# A nanobody interface with a mycobacterial SCP domain-containing protein

Target, an SCP domain-containing protein from Mycobacteriaceae: MHGMRRAAAALGAMAVAGTGPANAVAGAEPGSGLEQAVSAARAGSPCGPLRYDARVERAADIVNRSTMSYVNHTADTVPADDPHPTGIVADVGVVGAKVISLQGAGHEFGDAVHSVLLEGRTAIPDCAYTDFGASVIDDAESGYIFTVVILVGP

Starting nanobody, numbered sequentially along the chain: QVQLVESGGGSVQAGGSLRLSCAASGNKIIIIVAGWFRQAPGKEREGVAALKARDGSTYYADSVKGRFTVSLDNAKNTVYLQMNSLKPEDTALYYCAALIRYTDPEDGGIYITMYWGQGTQVTVSA

Predicted structure:
Amino acid sequence: MHGMRRAAAALGAMAVAGTGPANAVAGAEPGSGLEQAVSAARAGSPCGPLRYDARVERAADIVNRSTMSYVNHTADTVPADDPHPTGIVADVGVVGAKVISLQGAGHEFGDAVHSVLLEGRTAIPDCAYTDFGASVIDDAESGYIFTVVILVGP
Amino acid sequence: QVQLVESGGGSVQAGGSLRLSCAASGNKIIIIVAGWFRQAPGKEREGVAALKARDGSTYYADSVKGRFTVSLDNAKNTVYLQMNSLKPEDTALYYCAALIRYTDPEDGGIYITMYWGQGTQVTVSA
């Protein structure tokens, strides 16, 4: 759920009051923080900015849920992830010649983000990548926050 | 930086045994979850076996239960897959995958991420 853009200017503060009924914690937009961290890392390179793509976000969420299922040993789980999830990206309607996934985990959001940035230290400044999407899952069962960024280029 | 390297693949006749190894290399690493999956030509990937390091709990696909055993040697940071009573349908490229905690010596940060091996071929002749 990436309705973080309904995170209009007042929303962050209003989430303190628990404005959503039984929804997931909408006051925190973890995907937004991961998106911002990747964009900031890209900006430190000579490349143009990465474009955020909601379809690539869906692919990132598929990869992220596969990792979570693998860690939790749920029945019949197969890790869908490899470093180049080309099939998953194609399934969400993105045709690209170059695809990479960057994954992280941690008990704290910042650590999970840092893990993505470390893994992506060469891919994020690679100008062949032009688009990205991100996924963040806070998994109470394992106690981990899982993060995935998928980068795509022509 | 962490790398996973599989070894132990090869060719064997039906009924034979192989032992795959997946060695994790890196500075001050801790394996959290590790396991094996496989892909035969023209087929979807399938999970084979996995292990949680903390409590030793295991998962096995129905097709390999009783024939395959996953284990972990923490001192060597190596995950094993003992494959007994091999069948031609076990022919596949076998990969290991692990969630690994790593402490970067340069910045002291703690990083946890998934790592994947490049695969080792197992071929079982009728």
């Amino acid at each position: 759920m990436h309705g973080m853009r309904r995170a209009a200017a007042a929303l962050g503060a209003m989430a303190v009051a628990g404005t959503g009924p039984a929804n997931a914690v909408a006051g925190a937009e973890p995907g937004s923080g991961l998106e911002q961290a990747v964009s900031a890392a890209r900006a430190g390179s000579p490349c143009g900015p990465l474009r955020y793509d909601a379809r690539v976000e869906r692919a990132a969420d598929i990869v992220n849920r596969s990792t979570m299922s693998y860690v939790n040993h749920t029945a019949d789980t197969v890790p869908a992830d490899d470093p180049h999830p080309t099939g998953i990206v194609a399934d969400v309607g993105v045709v690209g010649a170059k695809v990479i996934s960057l994954q992280g985990a941690g008990h704290e959001f910042g650590d999970a983000v840092h893990s993505v940035l470390l893994e992506g230290r060469t891919a994020i400044p690679d100008c062949a990548y032009t688009d990205f999407g991100a996924s963040v899952i806070d998994d109470a069962e394992s106690g981990y926050i899982f993060t995935v960024v998928i980068l795509v280029g022509p | 930086q962490v790398q996973l390297v599989e070894s132990g693949g090869g060719s064997v006749q039906a009924g034979g045994s192989l032992r795959l190894s997946c060695a994790a290399s890196g500075n001050k690493i801790i394996i959290i979850v590790a396991g094996w999956f496989r892909q035969a030509p023209g087929k979807e990937r399938e999970g084979v076996a996995a292990l949680k390091a903390r409590d030793g709990s295991t998962y096995y696909a129905d097709s390999v239960k009783g024939r395959f055993t996953v284990s972990l040697d923490n001192a060597k940071n190596t995950v094993y897959l003992q494959m007994n009573s091999l069948k031609p349908e076990d022919t596949a490229l076998y990969y290991c995958a692990a969630l690994i905690r790593y402490t970067d010596p340069e910045d002291g940060g703690i990083y946890i991420t998934m790592y994947w091996g490049q695969g080792t071929q197992v071929t079982v002749s009728a």

All structures and binding effects here are computed estimates, and none has been tested experimentally.

## CDR1 and CDR3 contacts

The first mutant is I32T+Y111W+I112T. Nanobody Ile32 and Ile112 both rest against target Tyr144, while Tyr111 lies along helical target residues His114, Ser115 and Leu118. It ranks lower than the starting design, which remains the reference. No reliable binding pose emerges, but two polar threonines may cover the Tyr144 ring poorly.

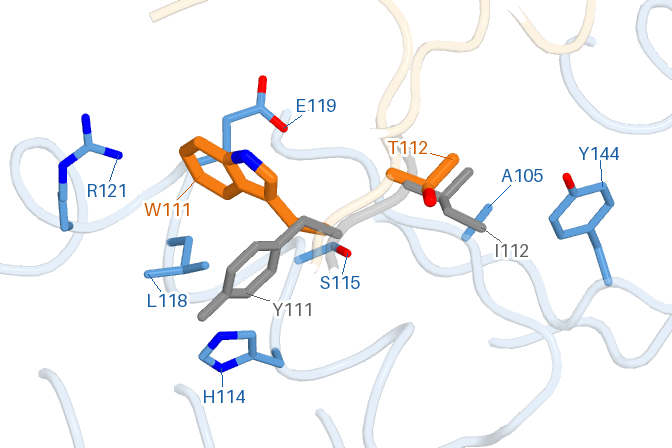
I112T and Y111W near target Ala105, Leu118 and Tyr144, with old side chains gray, new ones orange and target residues blue. Each close-up shows one of several predicted models, with close polar atoms joined by dashes; the text follows the consensus of the predictions, so the two can differ.

I32S+V33L+Y102L changes CDR1 residues Ile32, on target Tyr144, and Val33, on target Tyr70 and Val71, plus CDR3 Tyr102, which grazes target Leu118. Predicted affinity decreases sharply, and the pose is uncertain. Serine may offer too little nonpolar surface, or leucine may crowd valine's site.

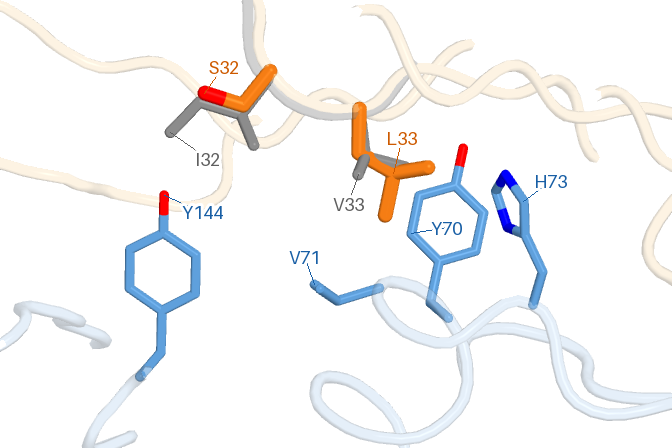
V33L and I32S, overlaid on the reference pose, near target Tyr70, Val71 and Tyr144.

A97V+Y102F+T113S stays within CDR3. Ala97 touches target Tyr70, Tyr102 skims Leu118, and Thr113 hydrogen-bonds to the target's Gln103 backbone and Glu119. This mutant ranks higher and becomes the reference. Val97 and Ser113 preserve the old contacts, while Phe102 now packs against Leu118. Removing the hydroxyl plausibly suits that nonpolar neighbor, although any of the edits could contribute.

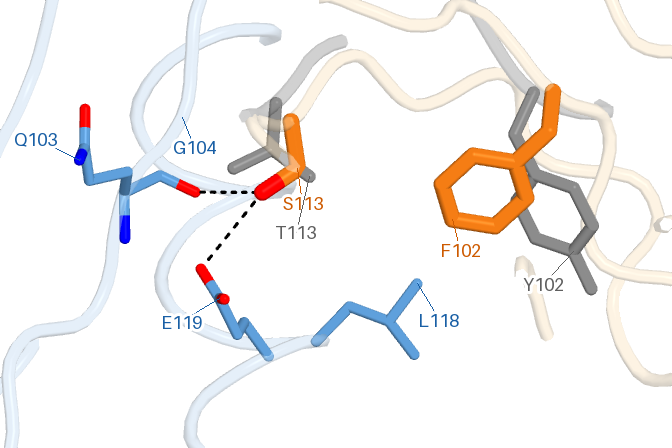
T113S and Y102F near target Gln103, Leu118 and Glu119.

In G35Q+Y59L+I112E, the nanobody positions are Gly35, whose backbone hydrogen-bonds to target Tyr70; Tyr59, which leans on target His73; and Ile112, which pairs backbones with target Ala105. The modelled interaction gets weaker. Gln35 adds packing on Tyr70 and Glu112 hydrogen-bonds to Tyr144, but Leu59 leaves His73, and the Ile32–Tyr144 and Ser113–Glu119 contacts disappear. These losses, or a charge placed among nonpolar groups, probably outweigh the gains.

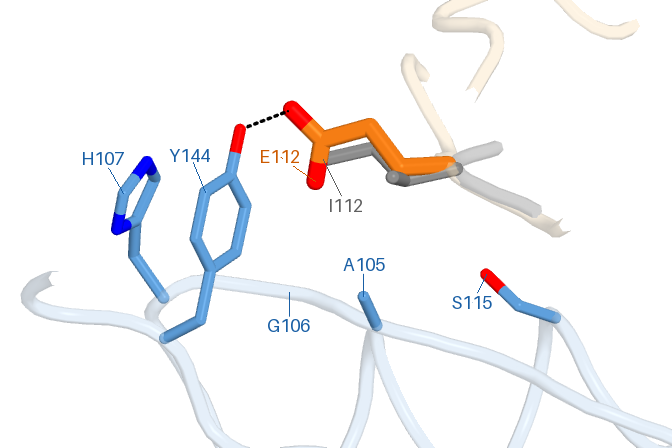
I112E near target Ala105, Ser115 and Tyr144.

L51I+V97E+L99G replaces nanobody Val97, against target Tyr70, and two lightly engaged leucines: Leu51 near target His73 and Leu99 near Val71 and Ala105. The combination is computed to be strongly unfavorable, with no dependable pose. Glutamate may be costly to bury beside Tyr70, and glycine could loosen CDR3.

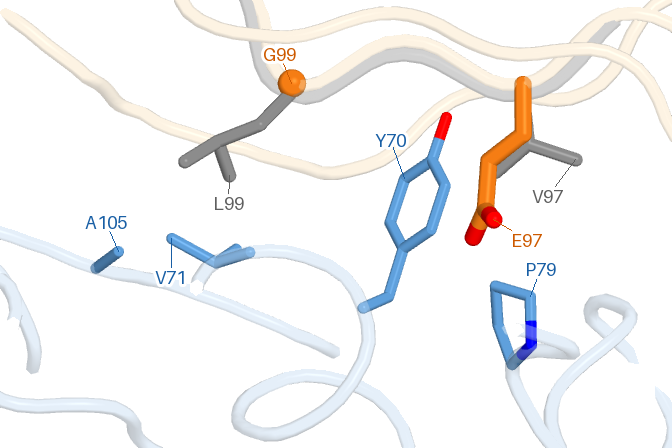
V97E and L99G, overlaid on the reference pose, near target Tyr70, Val71 and Ala105.

## CDR2 and the loop around His73

I32Y+K52Y+I112L alters both isoleucines on target Tyr144, along with CDR2 Lys52, which lies against target Asn72 and His73. It ranks far lower, and the model cannot place it with confidence. The tyrosines may be too bulky, and leucine branches differently from isoleucine, so hydrophobicity alone may not suffice.

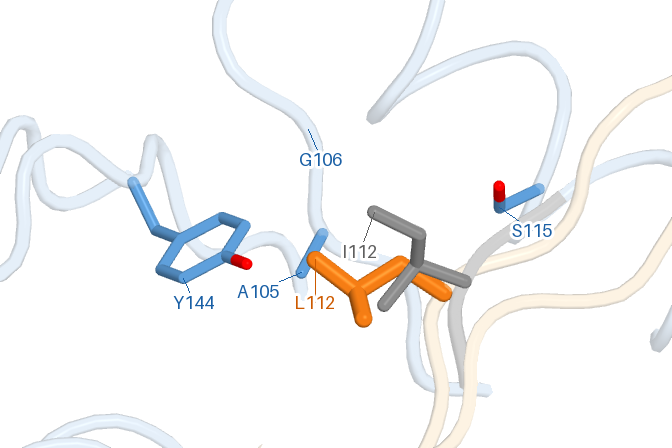
I112L, overlaid on the reference pose, near target Ala105, Ser115 and Tyr144.

K52R+V97A keeps the positive charge beside target Asn72 and His73 and restores the original alanine against Tyr70. Predicted affinity increases, making this the new reference. Arg52 trades lysine's packing for a hydrogen bond to the target's Val71 backbone, and Ala97 retains valine's contacts. Nanobody Ala50 also gains contact with Tyr70, and the Ser57 backbone bonds to His73. Arginine's guanidinium group likely suits a carbonyl near the helix end, though the two edits are not separated.

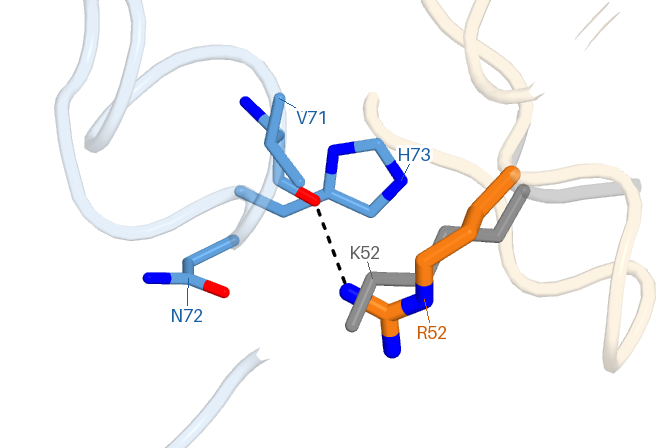
K52R near target Val71, Asn72 and His73.

Y59A+L99I removes the CDR2 ring that sits on target His73 and reshapes CDR3 Leu99, which brushes target Val71, Ala105 and Phe146. The modelled interaction becomes much weaker, without a trustworthy pose. As with the earlier Leu59, losing aromatic contact with His73 is a plausible cause.

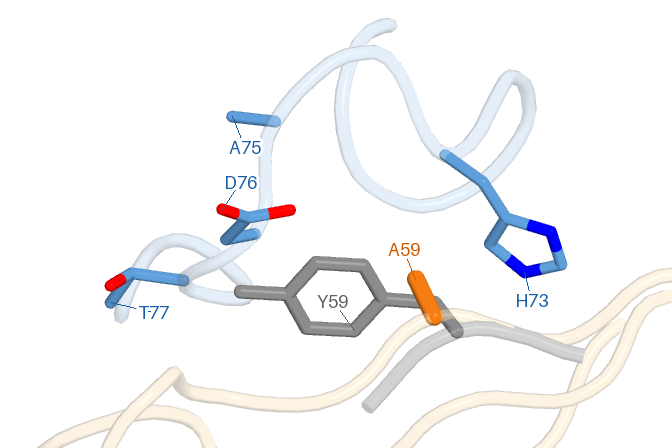
Y59A near target His73, Ala75 and Thr77.

L51D+F102I+I112Y changes nanobody Leu51, at the fringe of target His73; Phe102, on Leu118; and Ile112, on Ala105 and Tyr144. This mutant falls far below the reference in rank. Asp51 remains marginal, and Ile102 loses Leu118. Tyr112 reaches target Gly106 and His107 but gives up the backbone pairing with Ala105, suggesting that the large ring pushes CDR3 off the target strand.

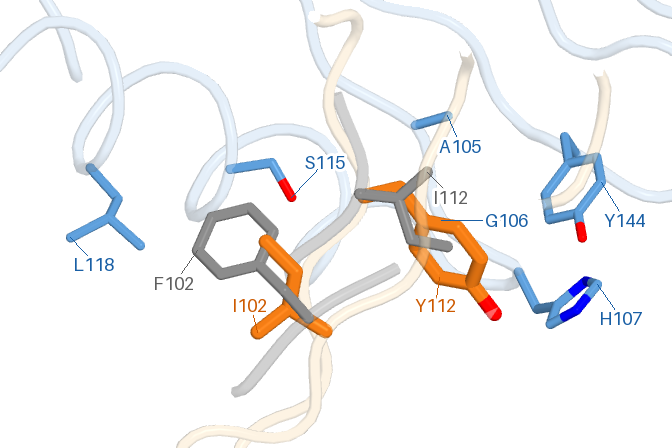
I112Y and F102I near target Ala105, His107, Leu118 and Tyr144.

G35A+R54Y+S57A+Y59L combines an edit beside target Tyr70 with three in CDR2, where Arg54 grazes target Glu141 and Ser142, and Ser57 and Tyr59 engage His73. A large decrease in predicted affinity follows, and the pose is unresolved. The missing Tyr59 ring is again a suspect, as is the loss of positive charge near Glu141.

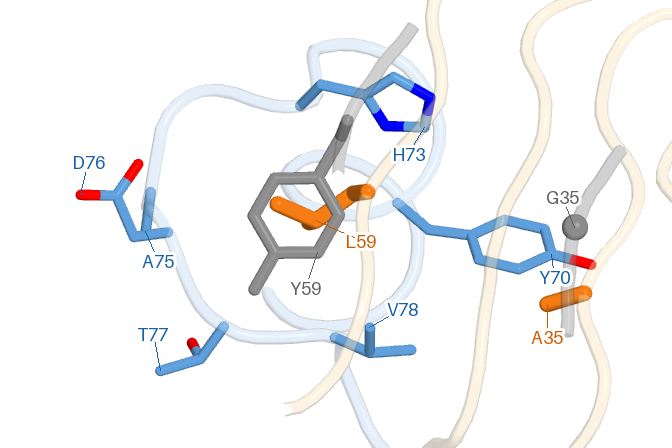
Y59L and G35A near target Tyr70, His73 and Val78.

## The Gln103 strand and the Tyr70 helix

G35N+R52G+I112A+S113D edits nanobody residues that hydrogen-bond to the target: Gly35 to Tyr70, Arg52 to Val71, Ile112 to Ala105 and Ser115, and Ser113 to Gln103 and Glu119. The set is computed to be highly unfavorable and yields no convincing pose. Gly52 cannot supply arginine's side-chain bond, Ala112 offers little packing surface, and Asp113 would probably repel Glu119.

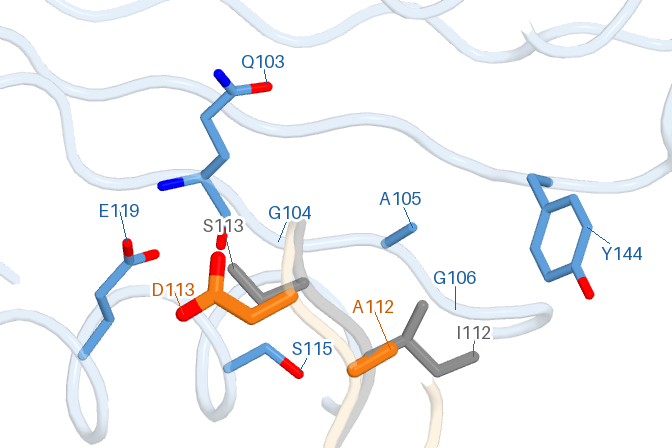
I112A and S113D, overlaid on the reference pose, near target Gln103, Ala105, Glu119 and Tyr144.

S113T+M114F restores threonine beside target Gln103 and Glu119 and replaces CDR3 Met114, which nestles among target Thr67, Tyr70 and Gln103. The mutant ranks lower. Both positions keep the same partners, so the contacts do not explain the result. Flexible methionine may fit better than a rigid ring, or serine better than threonine.

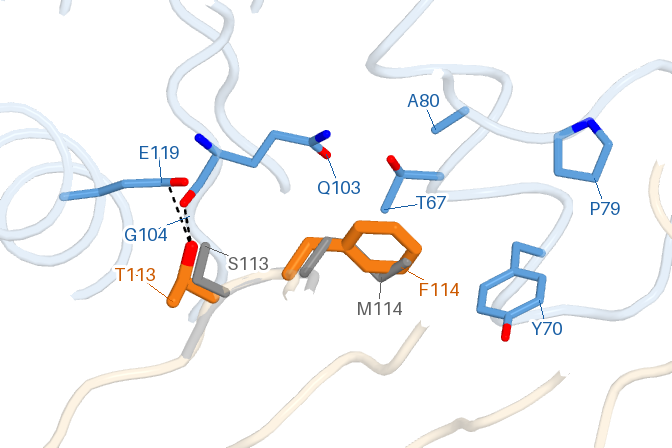
M114F and S113T near target Thr67, Tyr70, Gln103 and Glu119.

In A34S+G35L+S57L+G109K, nanobody Ala34 only skims target Tyr70, the Gly35 and Ser57 backbones hydrogen-bond to Tyr70 and His73 respectively, and Gly109 has no stable partner. The modelled interaction gets much stronger, and the mutant takes over as the reference. Leu35 packs on Tyr70 and Leu57 on His73, replacing those hydrogen bonds, while Ser34 and Lys109 make no lasting contact.

The framework contacts shift too: Phe37 gains target Ala80 and Asp81, and Arg45 packs on Asp82. Lost are Ala50's packing and Ala97's hydrogen bond with Tyr70, and Trp116's bond to the Asp81 backbone. Covering two target rings with leucines is the likeliest benefit, though no edit is tested alone.

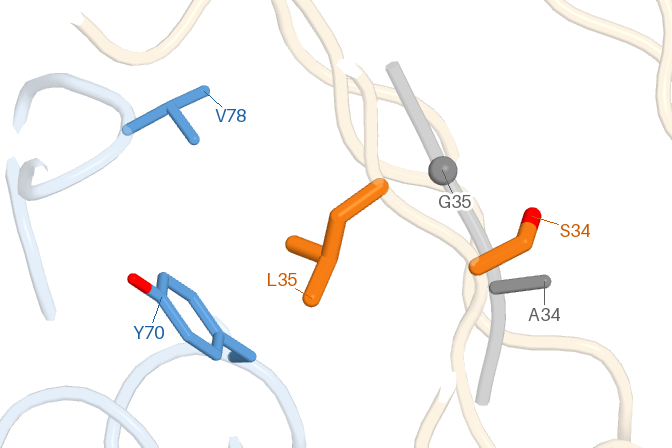
G35L and A34S near target Tyr70 and Val78.

Y111N+I112V shrinks CDR3 Tyr111, on target His114, Ser115 and Leu118, and Ile112, on target Ala105 and Tyr144. Predicted affinity is essentially unchanged, and the reference stays. Asn111 retains only Leu118, while Val112 loses Tyr144 but keeps its backbone bonds. Nanobody Phe37 leaves Tyr70, and Lys109 moves onto His114. That new contact and the intact backbone pairing may offset the lost packing.

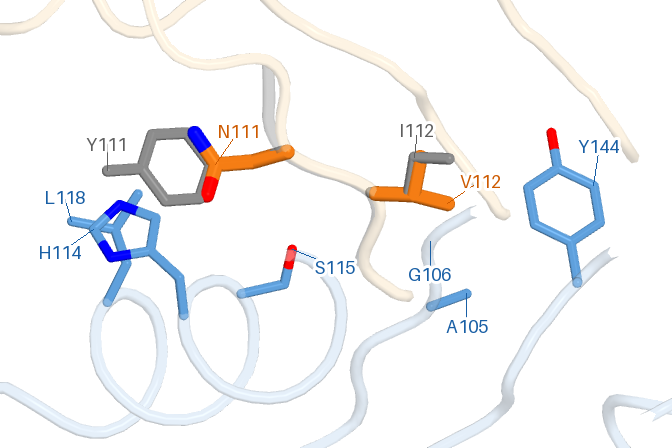
I112V and Y111N near target Ala105, His114, Leu118 and Tyr144.

L35P+F102V+I112V+S113W replaces nanobody Leu35 on target Tyr70, Phe102 on Leu118, Ile112 on Ala105 and Tyr144, and Ser113 at the Gln103 backbone. It ranks much lower, with no credible pose. Val112 was tolerated alongside Asn111, so suspicion falls on the others: proline may distort the nanobody's strand, Val102 may fall short of Leu118, and tryptophan may overfill serine's site.

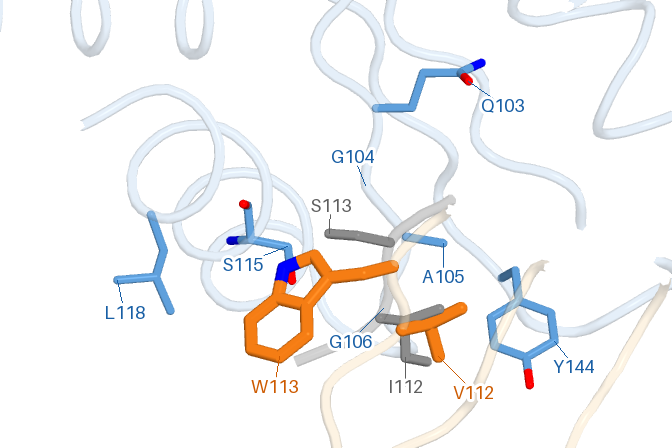
I112V and S113W, overlaid on the reference pose, near target Gln103, Ala105 and Tyr144.

## What the target wants from a binder

The best design carries A34S+G35L+K52R+S57L+Y102F+G109K+T113S. It ranks far higher than the start, and its predicted interface is confident.

Final nanobody: QVQLVESGGGSVQAGGSLRLSCAASGNKIIIIVSLWFRQAPGKEREGVAALRARDGLTYYADSVKGRFTVSLDNAKNTVYLQMNSLKPEDTALYYCAALIRFTDPEDGKIYISMYWGQGTQVTVSA

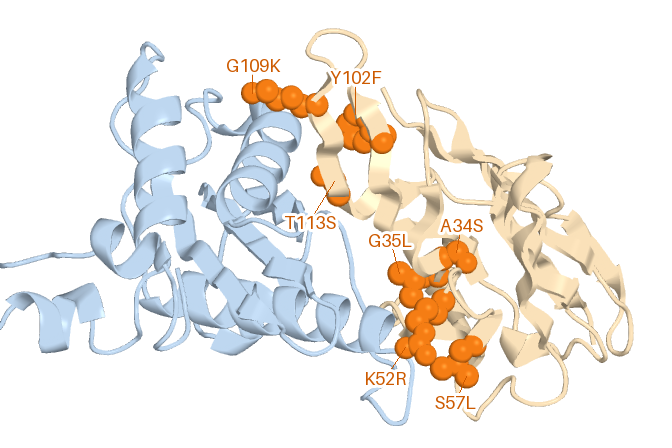
The final complex, with the target pale blue, the nanobody pale orange and side chains that differ from the start as orange spheres.

The predictions favor nonpolar cover for target Tyr70, supplied by nanobody Val33, Leu35, Phe37 and Met114. Around target His73 they favor Leu57 and aromatic Tyr59, with Arg52 bonding to the nearby Val71 backbone. Framework Arg45 forms a salt bridge with target Asp82, and Trp116 packs on the same loop, although neither was varied.

In CDR3, the preferred pattern is isoleucine or possibly valine at 112, paired with the target's Ala105 backbone; a small hydroxyl side chain at 113 for the Gln103 backbone; and phenylalanine at 102 against Leu118. Nanobody Ile32 helps cover target Tyr144, while Tyr111 appears more replaceable.

The predictions argue against acidic residues at 97, 112 or 113, large rings at 112 or 113, proline at 35, and removing the ring at 59 or 102. Because every mutant combines edits, these preferences are inferences, and extra contacts alone do not guarantee higher predicted affinity.